Antibody recognition of a DUF2849 domain-containing protein

A surface that mixes charged, polar and nonpolar groups poses a chemical problem: a binder must cover the nonpolar parts while compensating the rest for lost water. The site on this DUF2849 domain-containing protein from a Rhodospirillaceae bacterium was such a surface. All structures and binding outcomes here came from computation, not measurement.

Target sequence: MSIRTSRIPAENTAQAITANRLSDGSVIYLTAKDNWSERIEDCQSAPDPQAAKVLLHQAQRHAANGHVVGPYLFKIEHENGTPVALGRREIIRTRGPSVGTDLKRPI

Starting antibody Fv: VH: QVQLQQPGADLVRPGVSVKLSCKASGYDFTYYVMNWVKQRPGQGLEWIGMIFPLDSIKRLSQKFKDKATLTVDKSSSTAYMQLSSPTSEDSAVYYCARSLSFSSGFDYWGQGTLVTVSA VL: DIVLTQSPASLTVSLGQRATISCRASKSVYNFVNIYLEWYQQKPGQPPKLLIYRASNLESGIPARFSGSGSRTDFTLTINPVEADDVATYYCQQFVGGTATFGGGTKLEIK

Computed backbone of the complex, before any changes:
């Protein structure tokens, strides 16, 4: 997975949704099939702010239904068929959850 | 099961605006995008636009921005498309179609309404 | 707007053979992490039906004899083997940038 930070052109960035699965705390990404994957490659992206808002509403519905925790938009780019998360926090999340035991607790 | 119900036909006088309906059932209407598609007899598909019912965010193709108006009634789970100033060029089948987001394909379609603008 | 050009406009094949339908985009339909190209089947008197999403992913309930491939501007729908039930018009669609356009369609007929 390629890592890229700062000075990324706006036309090469999009936003996608990440959250944590309620049952096990795994880092997950909202897909094009209205479900969740642990693989960032499967994420559904939004190319502009209106599309991003719609996508966030979909993710918030999943949280309201008790399936995921803390959905939010994050910036992503994709240059040669390989998704790259933007920003240090999101890059770290793609490597799996940190040793944050709070993500492994029930609810 | 997801269903999108459209009236089968509508006969329209030239210049008199018509409002087409699409009643959704079997899913949470406010959280999925509704698209509208035109198909003239024997011709291909043309995307008109889309609306997100929760907060009425909408997009229209440039060709239809002055022809079509998209609205929803959340309480009845119904999407509407109004055609302004119809002419014979507006005679077509009009489909509603659901998508999961602005960036996804149309997974469920209505049966279409045949609009005939009388000459 | 991105123009999608489908070829051929009409295709006649024998049962059991391979049908190949092309869709060419005037600009890349590759946007960020996704390829925004879909394939639909439309039989006479029916609404379109989604076959392939994101260029190559088979929609649930669609037979495995349908497949999609391609990248950026050049995409292909393949039906192999062609069965009698496949007589229809096939459309590609893009929605890069959050607005959609359709290709002109390809009519598939059986000899």

H: and L: mark the antibody's heavy and light chains, each numbered sequentially; target residues have no prefix. Initially, the heavy chain lay along the target helix from Gln50 to Arg61, while the first light-chain loop reached Ser45 and the strands around Ala14 and His78. Each candidate was made from, and compared with, the best design so far.

1. H:Asp28Asn, H:Lys58Arg and L:Asn34Thr left the ranking about the same. The two heavy-chain positions had only grazed the target. Threonine lost the asparagine's hydrogen bonds to Cys43 and Ser45, and the contacts did not explain why this carried no net cost. The starting design was retained.

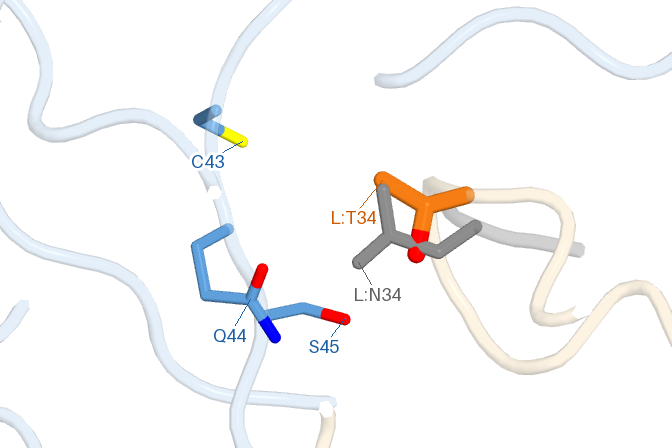
L:Asn34Thr beside Cys43, Gln44 and Ser45, with the old side chain gray, the new one orange and target residues blue. Each close-up shows one of several predicted models, with close polar atoms joined by dashes; the discussion ignores those that don't recur across predictions.

2. H:Arg59Val ranked far lower. Arginine had formed a salt bridge with Asp48 and a hydrogen bond to Gln50. A short hydrocarbon side chain can supply neither, which probably explained why the antibody could no longer be placed reliably.

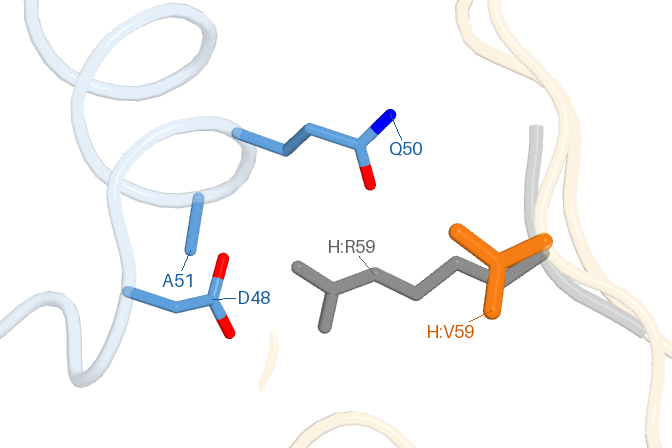
H:Arg59Val, laid onto the earlier design's pose, near Asp48, Gln50 and Ala51.

3. With H:Phe52Trp, H:Leu100Asp and L:Arg54His, predicted affinity decreased sharply. No dependable complex emerged. H:Leu100 had packed against Asp34, so aspartate may have brought like charges together, while tryptophan may have crowded Val54 and His57. Neither effect was isolated.

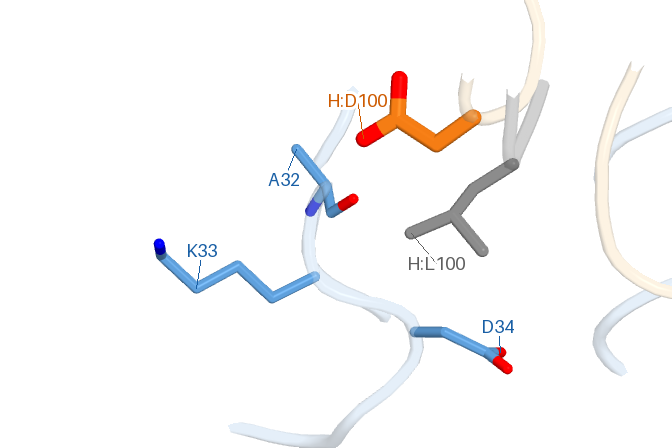
H:Leu100Asp with Ala32, Lys33 and Asp34.

4. H:Phe52Ile made the antibody much less likely to bind, by the model, and left its orientation uncertain. Phenylalanine had rested against Val54 and His57. Since isoleucine is also nonpolar, the ring's shape and reach appeared to matter beyond hydrophobicity.

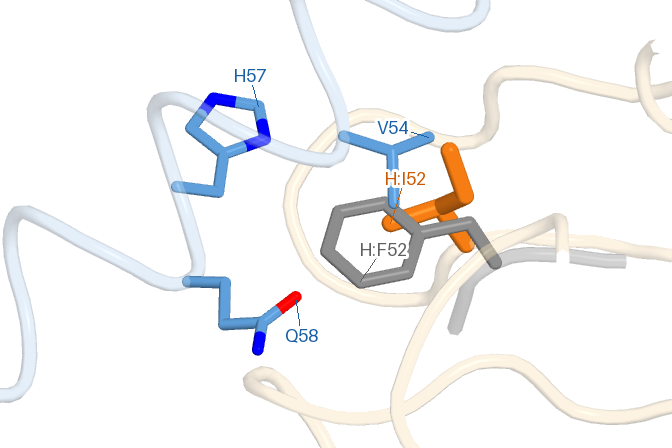
H:Phe52Ile near Val54, His57 and Gln58.

5. The candidate carrying H:Asp55Glu, L:Tyr30Lys and L:Phe32Val ranked higher. The longer glutamate kept the Lys53 salt bridge and added a hydrogen bond and packing with His57. Valine gave up Pro47 but reached Ile76, Glu77 and His78, suggesting a closer fit against that strand. Lysine lost the tyrosine's hydrogen bonds to His78 and Gly81. All three were carried forward, their separate contributions unresolved.

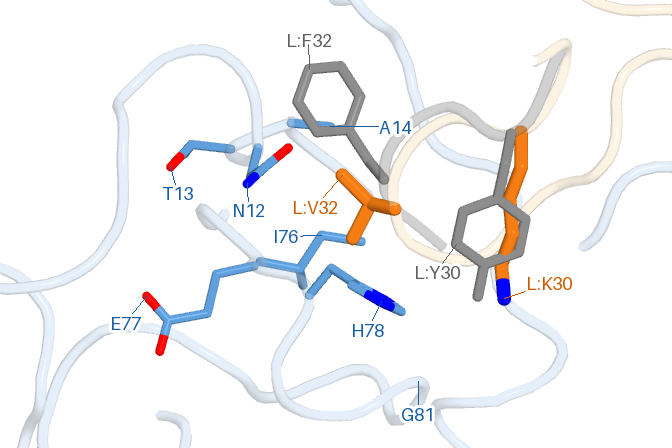
L:Phe32Val and L:Tyr30Lys with Asn12 to Ala14, Ile76 to His78, and Gly81.

6. H:Val33Ile, L:Val32Ala and L:Val33Ile scarcely altered predicted affinity and were not kept. Alanine surrendered most of the valine's packing but gained a backbone hydrogen bond with Glu11, and L:Ile33 added contact with His78. These changes may have balanced. H:Ile33 only brushed Val54, as valine had.

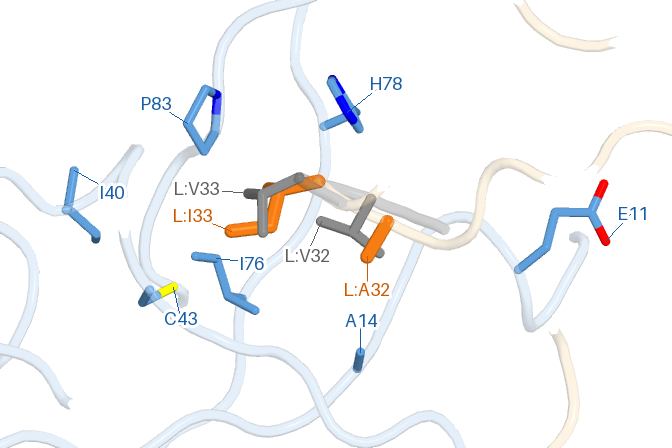
L:Val32Ala and L:Val33Ile among Glu11, Ala14, Cys43, Ile76, His78 and Pro83.

7. H:Tyr32Arg, H:Glu55Tyr and H:Leu100Met ranked about level with the best design so far, which stood. Arginine formed a salt bridge with Asp34 but approached the like charge of Arg61, a plausible trade-off. H:Tyr55 still packed against His57 but lacked the glutamate's polar bonds. Methionine kept contact with Lys33 and lost Asp34.

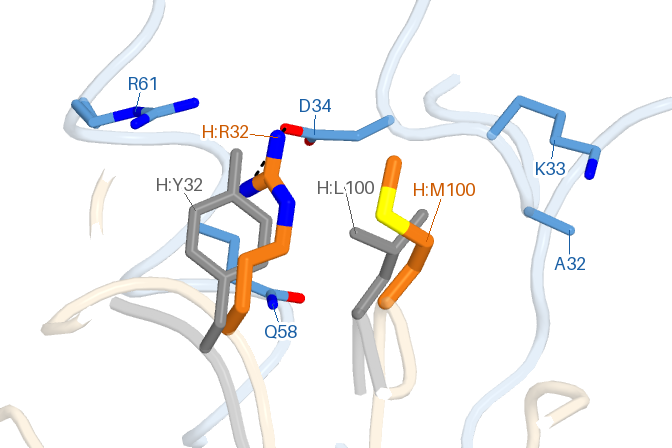
H:Leu100Met and H:Tyr32Arg near Lys33, Asp34, Gln58 and Arg61.

8. Together, H:Tyr31Met, H:Ser101Met and L:Asn34Val were predicted to weaken binding. H:Met101 packed broadly around Leu30, Gln44 and Leu55, whereas serine had made little contact. However, H:Met31 lost the ring's contact with His57, valine lost the hydrogen bonds to Cys43 and Ser45, and H:Tyr32 released Arg61. The added packing apparently did not compensate.

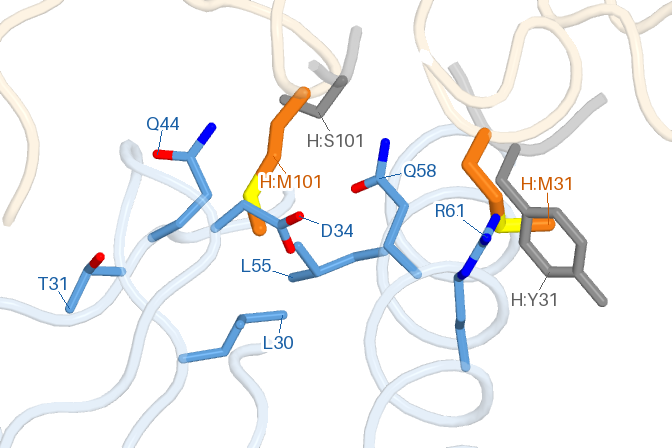
H:Ser101Met and H:Tyr31Met with Leu30, Asp34, Gln44, Leu55, Gln58 and Arg61.

9. The combination of H:Phe102Pro, H:Ser103Ala and L:Tyr36Phe was superior by the score and was adopted. Proline preserved packing against Ala51 and Val54. The other replacements each removed a hydroxyl, and both new residues packed against Pro47, whose nonpolar ring plausibly suited them. Ser45 lost its hydrogen bonds to the tyrosine but gained one from L:Asn31. No single replacement could be credited.

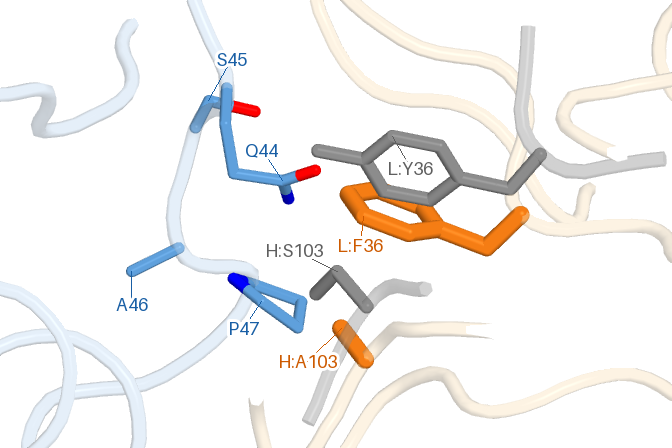
L:Tyr36Phe and H:Ser103Ala beside the segment from Gln44 to Pro47.

10. H:Arg59His, L:Arg54Lys and L:Glu59Asp ranked lower. Lysine gained a hydrogen bond to the Cys43 backbone, and aspartate preserved the Lys33 salt bridge. Histidine lost the pairing with Asp48 and hardly reached Gln50, making it the likeliest cause, in agreement with candidate 2.

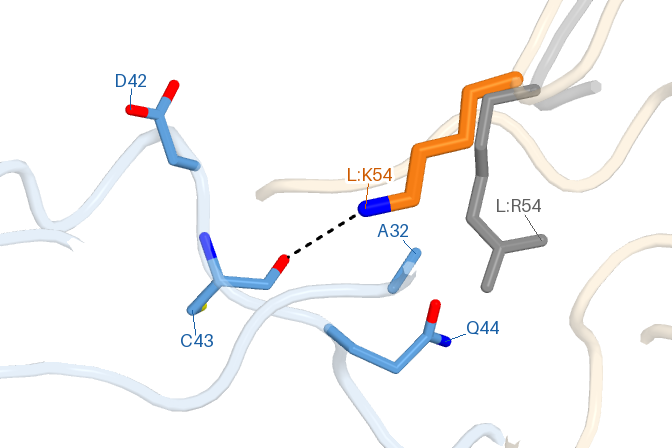
L:Arg54Lys near Ala32, Asp42, Cys43 and Gln44.

11. After H:Glu55Gln, H:Arg59Asn and L:Glu59Arg, predicted affinity decreased greatly. The old residues had formed salt bridges with Lys53, Asp48 and Lys33, respectively. Neutralizing two charges and reversing the third probably spoiled this complementarity, although no trustworthy structure was available to show it.

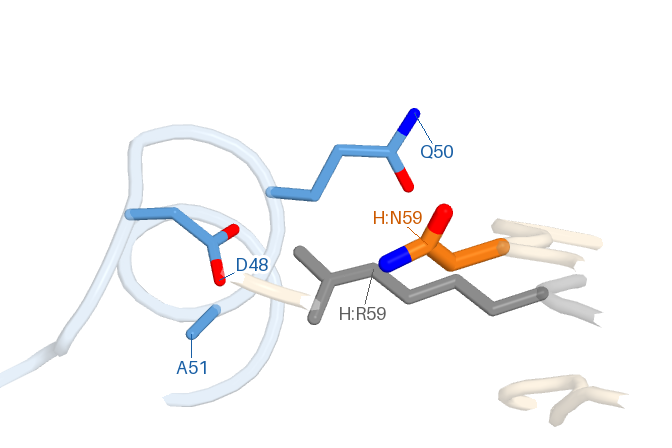
H:Arg59Asn with Asp48, Gln50 and Ala51.

12. H:Leu54Phe was about as likely to bind, by the model, and leucine stayed. Both side chains packed against His57 alone. Neighboring residues gained contacts along the helix while H:Tyr31 lost His57, so the larger ring seemed mainly to redistribute contacts.

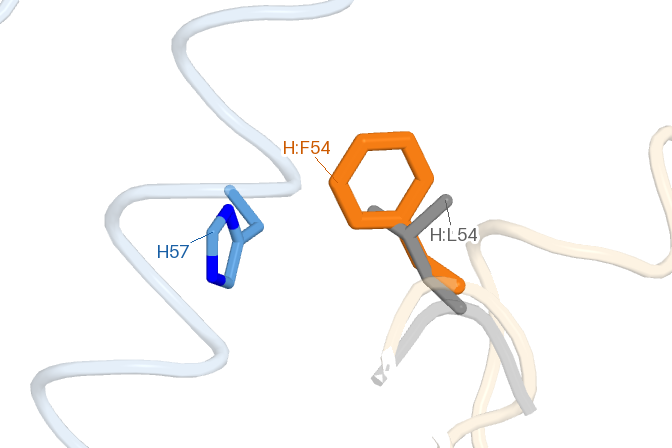
H:Leu54Phe beside His57.

13. H:Leu100Phe was predicted to strengthen binding and was carried forward. Leucine had packed against Lys33 and Asp34. Phenylalanine covered Leu30, Ala32, Asp34 and Gln58 while keeping the backbone hydrogen bond to Gln58. This lone replacement accounted for the gain, probably because the broad ring reached nonpolar surface that leucine had missed.

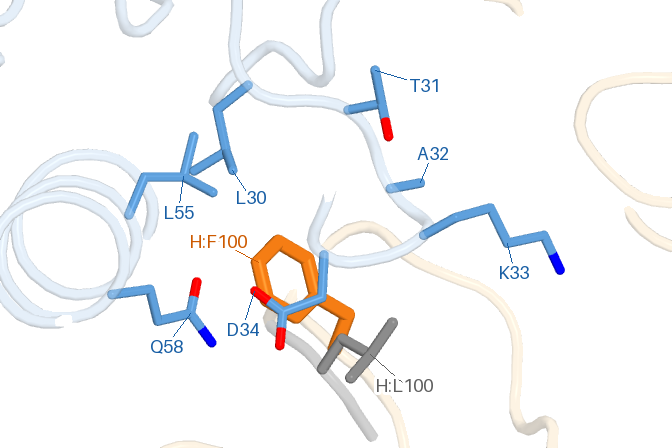
H:Leu100Phe with Leu30 to Asp34, Leu55 and Gln58.

14. The candidate with H:Glu55Asp, H:Lys58Thr and H:Phe100Leu was far inferior by the score and could not be positioned with confidence. Glutamate had packed against His57, and lysine had bonded to Gln50 through its backbone. Removing the ring from Leu30 and Ala32 probably contributed, but did not explain so large a fall, since the starting design had contained both H:Asp55 and H:Leu100.

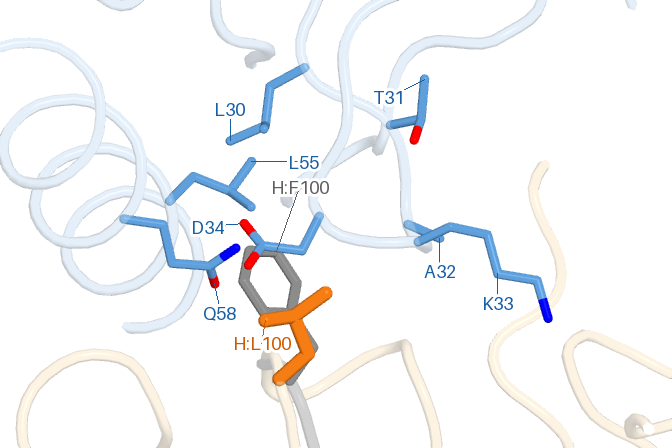
H:Phe100Leu with Leu30 to Asp34, Leu55 and Gln58.

15. H:Phe100Leu, L:Asn31Tyr and L:Val33Ile decreased predicted affinity. Leucine returned to Lys33 and Asp34, losing Leu30 and Ala32. Tyrosine exchanged a hydrogen bond to Ser45 for packing against Ala14 and Pro47, and isoleucine shifted from Glu41 and Cys43 toward Ser45 and His78. Given candidate 13, the missing phenylalanine was probably part of the cause.

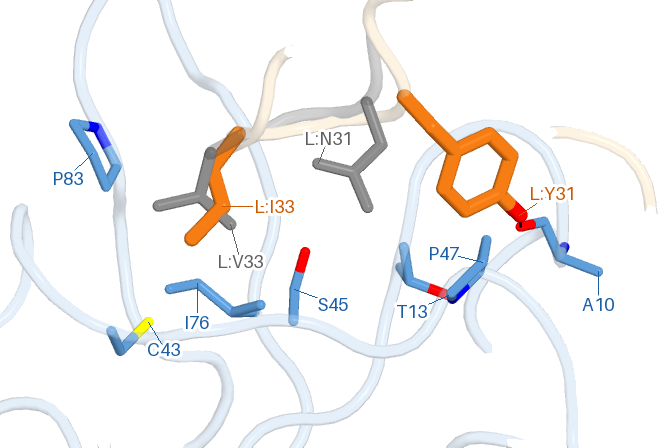
L:Val33Ile and L:Asn31Tyr among Thr13, Cys43, Ser45, Pro47, Ile76 and Pro83.

16. H:Tyr31Gln, H:Arg59Tyr and L:Ser28Lys ranked far lower, with no convincing arrangement of the complex. H:Tyr31 had packed against His57 and Arg61, whereas L:Ser28 had only skirted Glu11. Loss of the arginine facing Asp48 was again a likely cause, though the other replacements may have contributed.

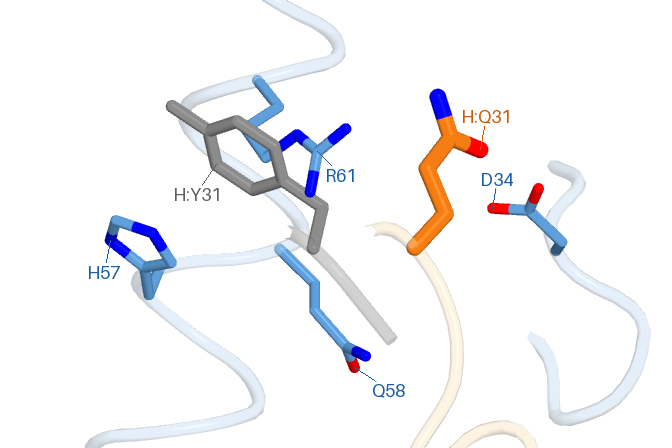
H:Tyr31Gln near Asp34, His57, Gln58 and Arg61.

17. H:Lys58Leu left predicted affinity essentially unchanged, and lysine was retained. Both residues formed a hydrogen bond to Gln50 through the backbone, which presumably made side-chain charge unimportant here.

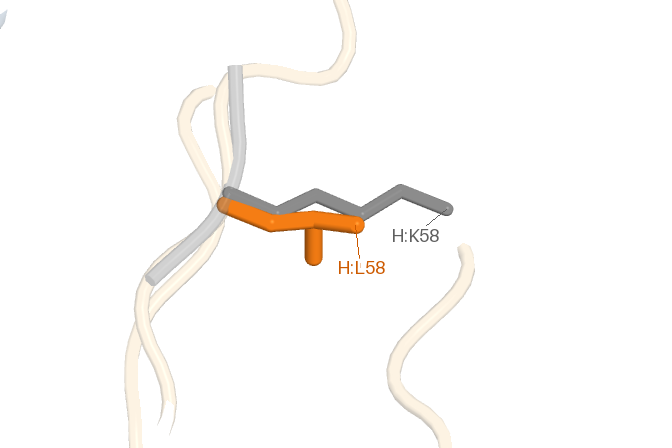
H:Lys58Leu, with no target residue close enough to be drawn.

18. With H:Glu55Asp, L:Asn31Phe and L:Asn34Asp, the antibody was less likely to bind, by the model. H:Asp55 traded packing against His57 for polar bonds to Lys53 and His57. Phenylalanine packed against Thr13, Ala14 and Pro47 but lost the Ser45 hydrogen bond, while L:Asp34 held Ser45 and lost the Cys43 backbone. Poorer hydrogen bonding to this loop may have outweighed the gains.

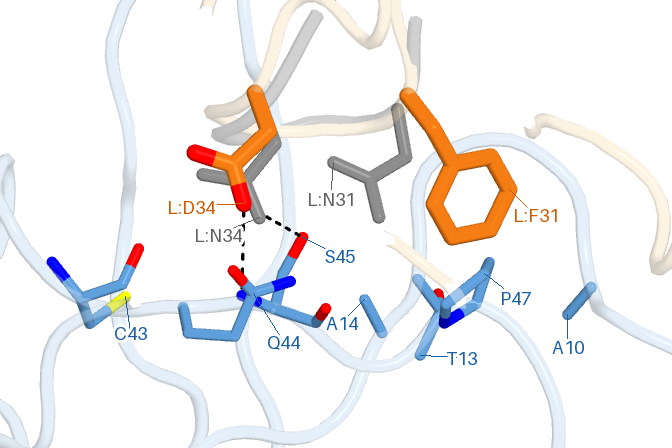
L:Asn31Phe and L:Asn34Asp with Thr13, Ala14, Cys43, Ser45 and Pro47.

Candidate 13 was the best overall, ranking far higher than the start, with a confidently predicted interface. It carried H:Asp55Glu, H:Leu100Phe, H:Phe102Pro, H:Ser103Ala, L:Tyr30Lys, L:Phe32Val and L:Tyr36Phe.

Final design: VH: QVQLQQPGADLVRPGVSVKLSCKASGYDFTYYVMNWVKQRPGQGLEWIGMIFPLESIKRLSQKFKDKATLTVDKSSSTAYMQLSSPTSEDSAVYYCARSFSPASGFDYWGQGTLVTVSA VL: DIVLTQSPASLTVSLGQRATISCRASKSVKNVVNIFLEWYQQKPGQPPKLLIYRASNLESGIPARFSGSGSRTDFTLTINPVEADDVATYYCQQFVGGTATFGGGTKLEIK

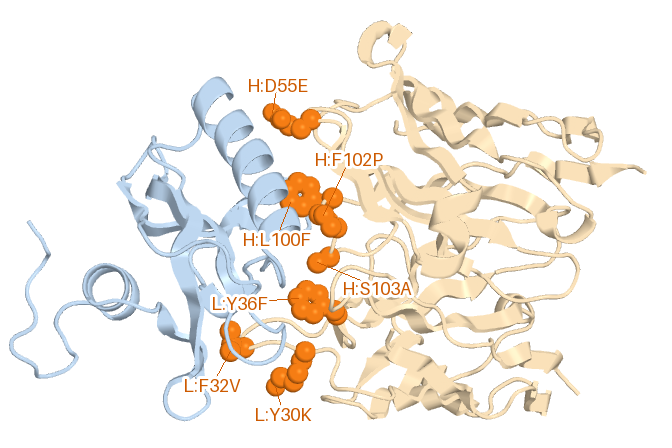
The whole final complex, with the target pale blue, the binder pale orange and side chains that differ from the start as orange spheres.

The predictions most clearly favored three side chains, each supported by a single replacement: H:Arg59 pairing with Asp48 and Gln50, H:Phe52 lying against Val54 and His57, and H:Phe100 reaching Leu30 and Ala32.

On the less certain evidence of grouped replacements, they favored compact nonpolar residues at L:Val32 and H:Pro102, and nonpolar contact with Pro47 from H:Ala103 and L:Phe36. The preferred design also kept the amides of L:Asn31 and L:Asn34 near Ser45, the ring of H:Tyr31 against His57 and Arg61, and the acidic L:Glu59 opposite Lys33.

Enlarging H:Leu54 or making H:Lys58 nonpolar brought no predicted benefit. The predictions disfavored removing the arginine opposite Asp48 or exchanging H:Phe52 or H:Phe100 for a branched aliphatic residue and, more tentatively, placing an acid beside Asp34 or trading the hydrogen bond of L:Asn31 for aromatic bulk.